The target was a helix-turn-helix domain-containing protein from Blautia.

Target sequence: METISELEAIEIFGDNLRDLMEDVRINQSELAKESRLTQCTISKYLNKQRMPSMKAIMNLCHALNCDYNDLLPDYYLVR

Starting minibinder sequence: SPREAFVEKYREIAEKFIEKAGEFAEPLRRMLERALESGSIDRMINALFLAIELIREEENGEGAEELAEEQ

Here is the predicted structure of the unmutated complex.
């Protein structure tokens, strides 16, 4: 079920992002600056309200020095 | 071998996507190389999907609303 899989991915992404921010000790304002995303967008990710674009994922990985697998489940993008 | 044939094709496709990635070429290359080094076909396929979506976003101008303008 795509809807269930997408909802699961949004929840996993939000939880992973929050965990990584805690590990790095970076707040939303700092992450927005480092990732070149808006603070509003980051807030929506943390509140599990939307899935990031691929540009956003790339920027987050750079800012957090992580790989996309640290943020997304492997099976999310493979149908 | 089917695996070696897949890896060879993966490298060819990856380079084409990297050429189209513009400013994201370096992070995309890093992502595609990590998937290849993992040895996981599933990770490599997932990485190609991410590359396809990135290129589609670039061509359509999508995702800009998430991005802050650089000062």
């Amino acid at each position: 079920m795509e809807t269930i899989s997408e909802l699961e991915a949004i929840e996993i992404f939000g939880d992973n992002l929050r965990d990584l921010m805690e590990d790095v000790r970076i707040n939303q304002s700092e992450l927005a600056k480092e990732s070149r995303l808006t603070q509003c967008t980051i807030s929506k990710y943390l509140n599990k309200q939307r899935m990031p674009s691929m540009k956003a994922i790339m920027n987050l990985c750079h800012a957090l020095n992580c790989d996309y697998n640290d943020l997304l489940p492997d099976y999310y993008l493979v149908r | 071998s089917p695996r070696e044939a897949f890896v060879e094709k993966y490298r060819e496709i990856a380079e084409k996507f990297i050429e189209k990635a513009g400013e994201f070429a370096e992070p995309l290359r890093r992502m595609l190389e990590r998937a290849l080094e993992s040895g996981s076909i599933d990770r490599m396929i997932n990485a190609l999907f991410l590359a396809i979506e990135l290129i589609r976003e670039e061509e359509n101008g999508e995702g800009a609303e998430e991005l802050a303008e650089e000062q």

All structures and binding effects described here were model predictions, and experiments might show otherwise.

## Variant 1: position 57

The first mutation was E to K at position 57, in binder helix 3, where the glutamate lay against target S53 and M54 and hydrogen-bonded to the backbone of M54 and K55. The calculation disfavored it, and the starting design remained the parent. The variant could not be placed reliably, probably because lysine cannot accept hydrogen bonds from backbone amides as a carboxylate does.

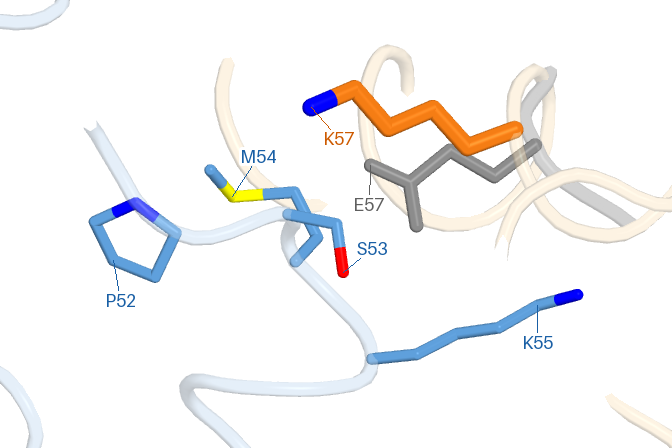
E to K at position 57, overlaid on the parent's pose, with the old side chain gray, the new one orange and target P52 to K55 blue. Each close-up shows one of several predicted models, with close polar atoms joined by dashes; some don't hold up in repeat predictions, and the text doesn't count them.

## Variant 2: positions 53 and 65

E to Y at position 53 altered a helix 3 residue touching target M54, while E to G at position 65 replaced a loop residue salt-bridged to target R50. The calculation had no clear preference, so the parent stayed. Binder Y53 reached target M54 and L77, G65 only grazed target T41, and binder N46 lost its hydrogen bond to the target D74 backbone. Added packing may have offset the lost polar contacts.

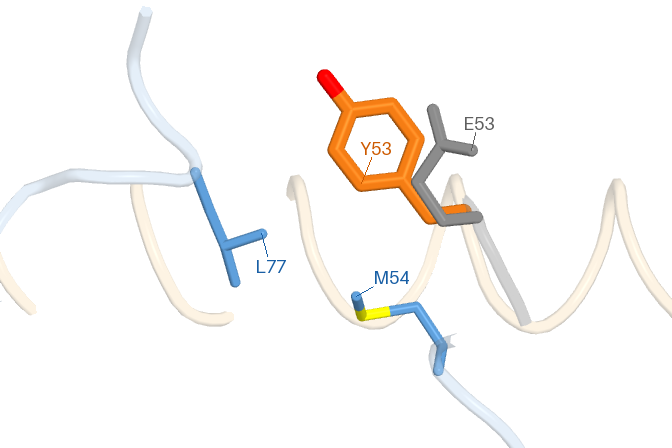
E to Y at position 53, with target M54 and L77.

## Variant 3: position 24

In helix 2, F to Y at position 24 modified a ring resting on target K55 and M58. This variant was favored and became the parent. Tyrosine kept both contacts and hydrogen-bonded to target N59, suggesting that its hydroxyl found a polar partner without sacrificing packing.

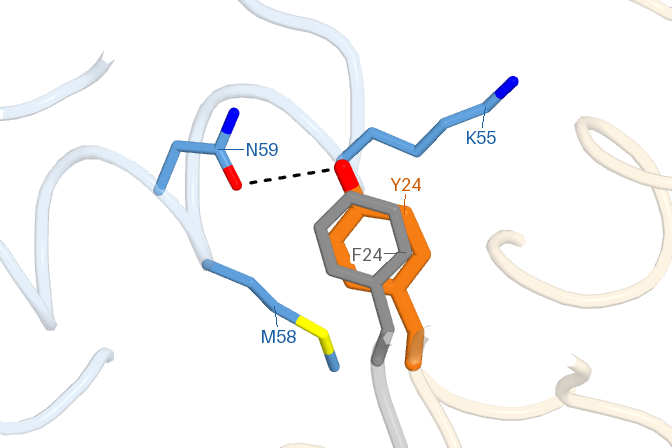
F to Y at position 24, with target K55, M58 and N59.

## Variant 4: positions 47 and 57

A to F at position 47, which lightly touched target Y68, accompanied E to Y at position 57, which engaged the target backbone at M54 and K55. The pair was strongly disfavored and discarded. No reliable complex emerged. Loss of the carboxylate was a plausible cause, although crowding by binder F47 could have contributed.

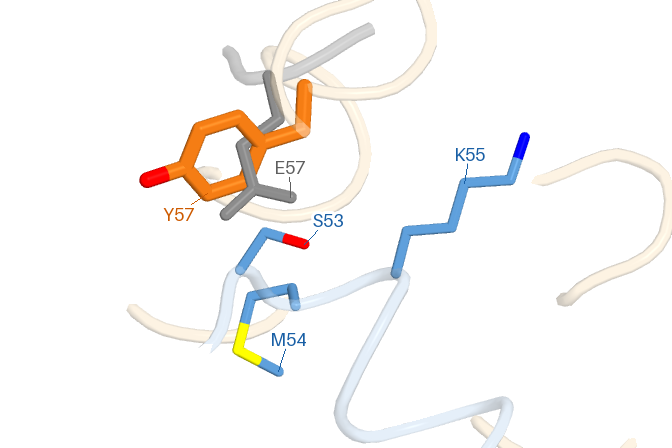
E to Y at position 57, with target S53, M54 and K55.

## Variant 5: positions 50 and 66

L to N at position 50 was combined with E to D at position 66. The leucine had packed against target M54, Y68 and L72; the loop glutamate had touched target T41 and hydrogen-bonded to T38, Y45 and S53. The calculation favored the pair, and both were carried forward.

Binder N50 still touched target M54 and hydrogen-bonded to Y68. Binder D66 retained bonds to target Y45 and the S53 backbone, touched A56, and replaced binder E65 as the partner of target R50. Elsewhere, binder R43 gained a salt bridge to target D74, while binder E58 lost one to target K55. The rearranged polar network may have fitted better, but neither mutation could be credited alone.

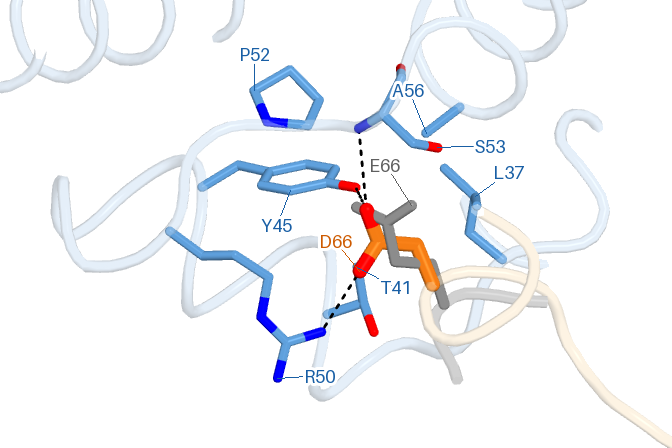
E to D at position 66, with target T41, Y45, R50, S53 and A56.

## Variant 6: positions 57 and 58

E to N at position 57 and E to Q at position 58 turned two acids into amides. The former had contacted target S53 to K55, the latter K55 alone. Strongly disfavored, the variant was dropped. Its placement was uncertain, perhaps because the shorter, neutral asparagine held the target backbone poorly, though the two effects were not separated.

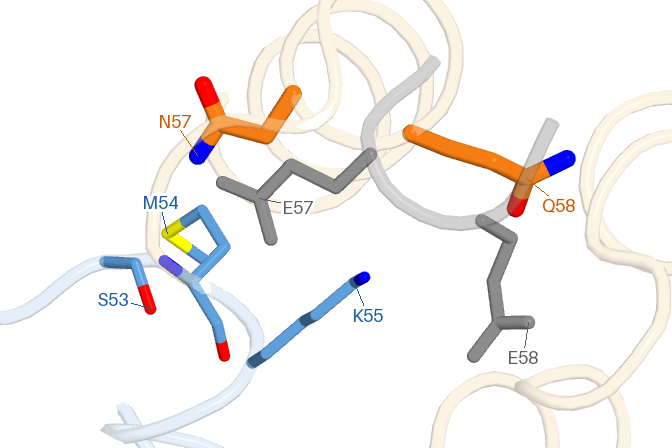
E to N at position 57 and E to Q at position 58, with target S53, M54 and K55.

## Variant 7: position 30

R to Y at position 30 replaced a helix 2 arginine paired with target D67. The calculation disfavored the change, leaving the parent in place. Tyrosine scarcely reached that aspartate, and a restored salt bridge between binder E58 and target K55 apparently did not make up for the lost charge pair.

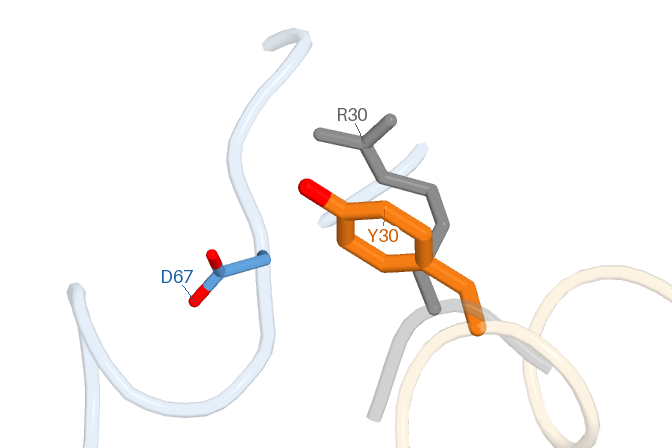
R to Y at position 30, with target D67.

## Variant 8: position 67

L to I at position 67 changed a loop residue that brushed target R36, L37, K55 and N59. It was disfavored and not retained. Isoleucine settled against target K55, while binder R43 lost its packing against target D74. These contacts did not clearly explain the result.

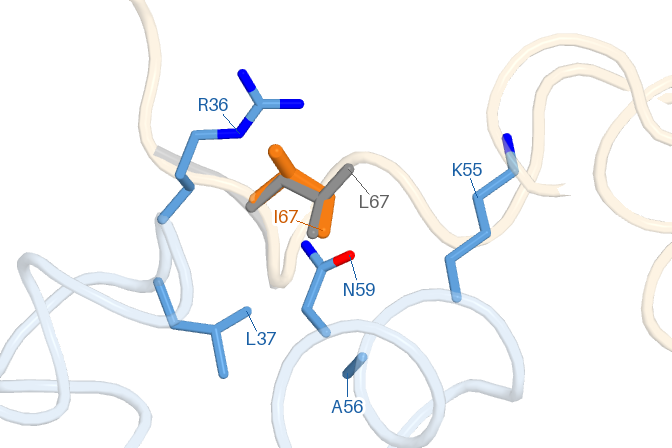
L to I at position 67, with target R36, L37, K55, A56 and N59.

## Variant 9: positions 43 and 58

R to L at position 43 and E to F at position 58 replaced helix 3 residues that, respectively, formed a salt bridge with target D74 and touched target K55. The calculation favored the parent, which was kept. Both new side chains touched the same partners, but leucine could not pair with the aspartate's charge, a possible cost that was not isolated from the second mutation.

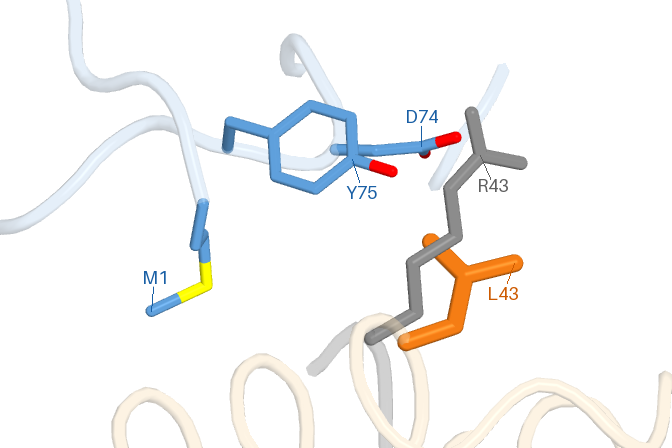
R to L at position 43, with target M1, D74 and Y75.

## Variant 10: position 58

E to M at position 58 exchanged the glutamate lying against target K55. The variant was favored and became the parent. Methionine kept that contact, while binder E26, D42 and D66 gained contacts with target H62, M1 and S53, respectively. A flexible, nonpolar side chain may have suited the lysine's aliphatic stem, although the benefit could have been indirect.

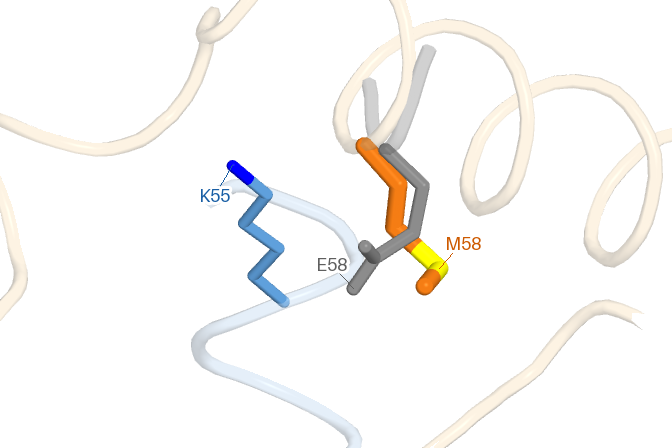
E to M at position 58, with target K55.

## Variant 11: position 46

N to F at position 46 enlarged a helix 3 residue touching target M1. The calculation was essentially indifferent, and the parent stood. The ring additionally reached target D74, Y75 and L77, but the recently gained contacts of binder D42 and D66 disappeared, possibly cancelling any benefit.

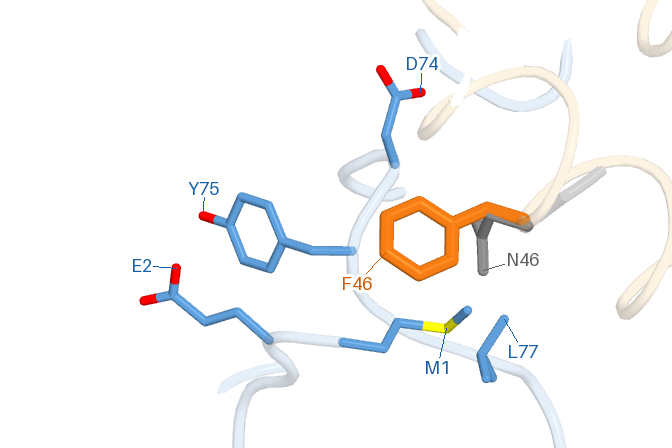
N to F at position 46, with target M1, D74, Y75 and L77.

## Variant 12: positions 27 and 49

P to K at position 27 came with F to R at position 49. The helix 2 proline had rested on target M58, and the helix 3 phenylalanine had skimmed target Y76. The calculation strongly disfavored the pair, and neither was kept. No dependable binding mode was predicted. Either new charge might have disrupted nonpolar packing, at the interface or within the binder.

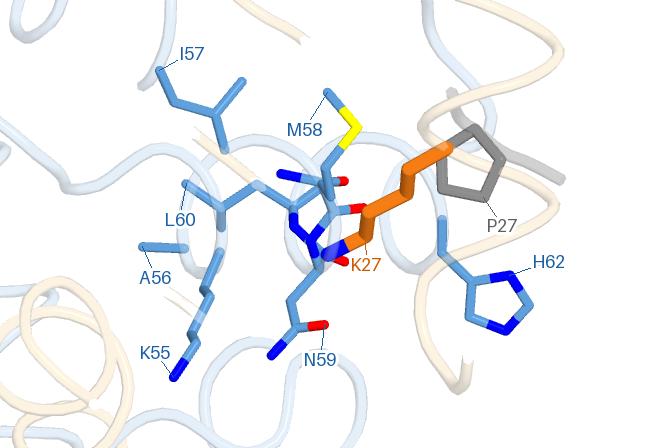
P to K at position 27, overlaid on the parent's pose, with target K55 to L60 and H62.

## Variant 13: position 66

D to N at position 66 neutralized the residue that hydrogen-bonded to target Y45 and S53 and paired with R50. It was neither favored nor disfavored, so aspartate stayed. Asparagine made only glancing contacts with target L37, T38, T41 and R50. The contacts did not explain why so much could be lost at so little cost.

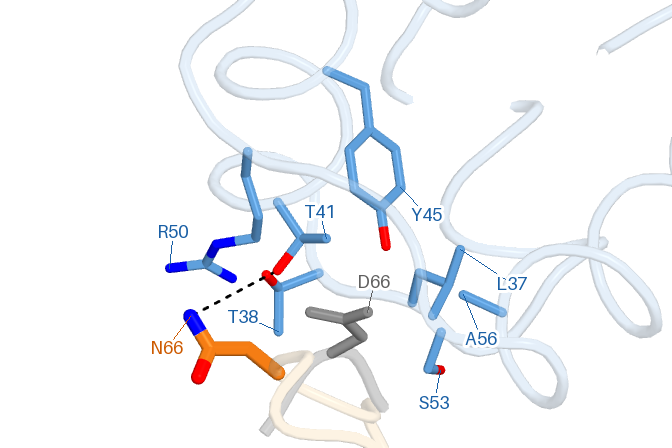
D to N at position 66, with target T38, T41, Y45, R50 and S53.

## Variant 14: positions 53 and 64

E to Q at position 53, which touched target M54, was paired with A to D at position 64, a loop site without a consistent partner. Favored by the calculation, this variant became the parent. Binder Q53 lay against target R79, and binder D64 formed a salt bridge with target K55. The added charge pair was a plausible source of the gain, but neither mutation was tested alone.

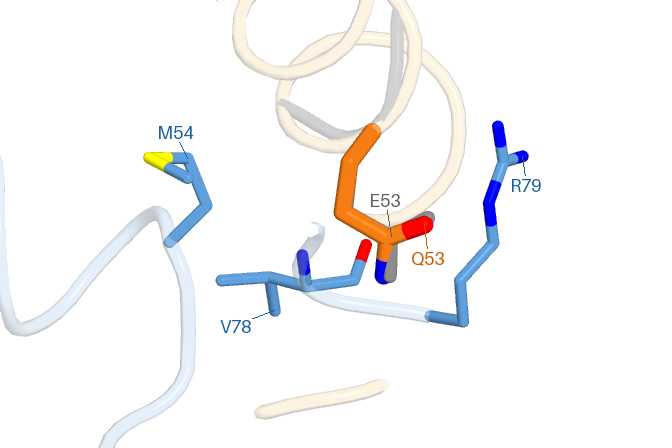
E to Q at position 53, with target M54, V78 and R79.

## Variant 15: positions 57 and 68

E to K at position 57 was combined with A to G at position 68. The glutamate had held the target backbone at M54 and K55; the alanine had touched target L37 and shared a backbone hydrogen bond with R36. The variant was heavily disfavored and set aside. Binder K57 merely grazed target R79, G68 had no lasting contact, and binder E62 and D64 lost their bonds to target K55. Charge reversal near that lysine probably contributed, and glycine may have loosened the loop.

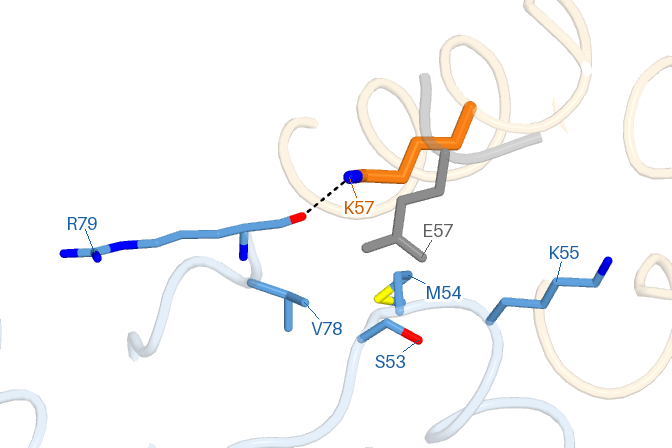
E to K at position 57, with target S53, M54, K55, V78 and R79.

## Variant 16: position 61

G to S at position 61 added a side chain to a loop residue in marginal contact with target K55. The calculation disfavored it, and glycine was retained. Serine found no stable partner, and the bonds from binder E62 and D64 to target K55 were lost. The loop may have needed a conformation more accessible to glycine.

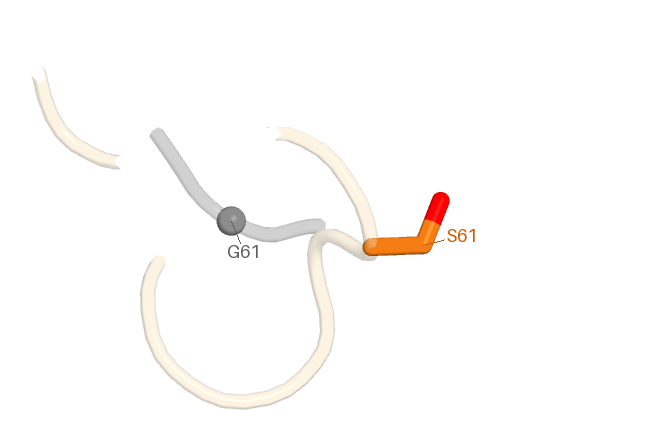
G to S at position 61, with the parent overlaid on the variant's pose and no target residue near enough to draw.

## Variant 17: position 46

N to F at position 46 was tried in the newer parent, where the asparagine touched target D74. The calculation registered little difference, and the mutation was not adopted. Phenylalanine met target T3, Y75 and L77, while binder R43 shifted its packing from target D74 to Y75. The ring seemed to redistribute contacts without net benefit.

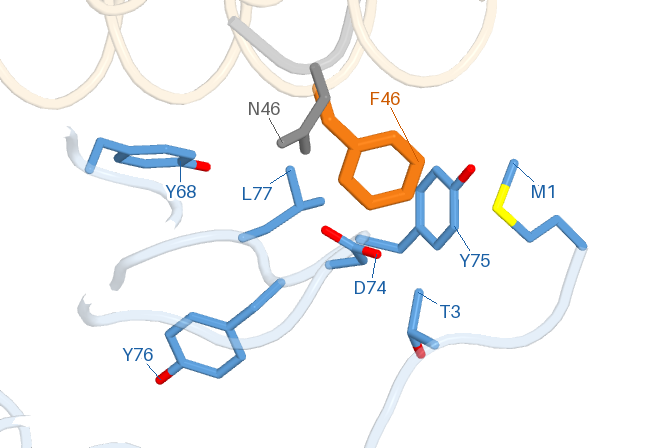
N to F at position 46, with target T3, D74, Y75 and L77.

## The resulting design and the target's preferences

Variant 14 was the best design overall, strongly favored over the start and with a confidently predicted interface. Its mutations had introduced Y24, N50, Q53, M58, D64 and D66.

Final sequence: SPREAFVEKYREIAEKFIEKAGEYAEPLRRMLERALESGSIDRMINALFNAIQLIREMENGEGDEDLAEEQ

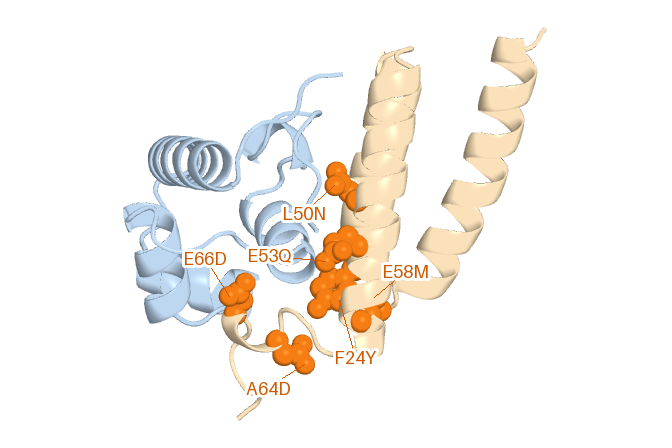
The final complex, with the target pale blue, the binder pale orange and side chains that differ from the start as orange spheres.

The predictions favored a binder organized around target M54, K55 and M58. Glutamate at binder position 57 engaged the backbone there, and every variant replacing it was disfavored. Binder Y24, P27 and L54 supplied the surrounding packing. Tyrosine was preferred to phenylalanine at position 24, and methionine to glutamate at 58, although the final model retained neither the tyrosine's hydrogen bond nor the methionine's contact.

Around this center, the favored designs offered complementary charges: binder R43 for target D74, binder D64 for target K55, and binder D66 for target R50, though asparagine served about equally at 66. Arginine was also preferred to tyrosine at binder position 30, while the amides at 50 and 53 were supported only in paired mutations. The predictions argued against replacing binder G61 with serine or L67 with isoleucine, and against placing positive charges at 27 and 49 together. Extra aromatic contact at position 46 brought no predicted advantage.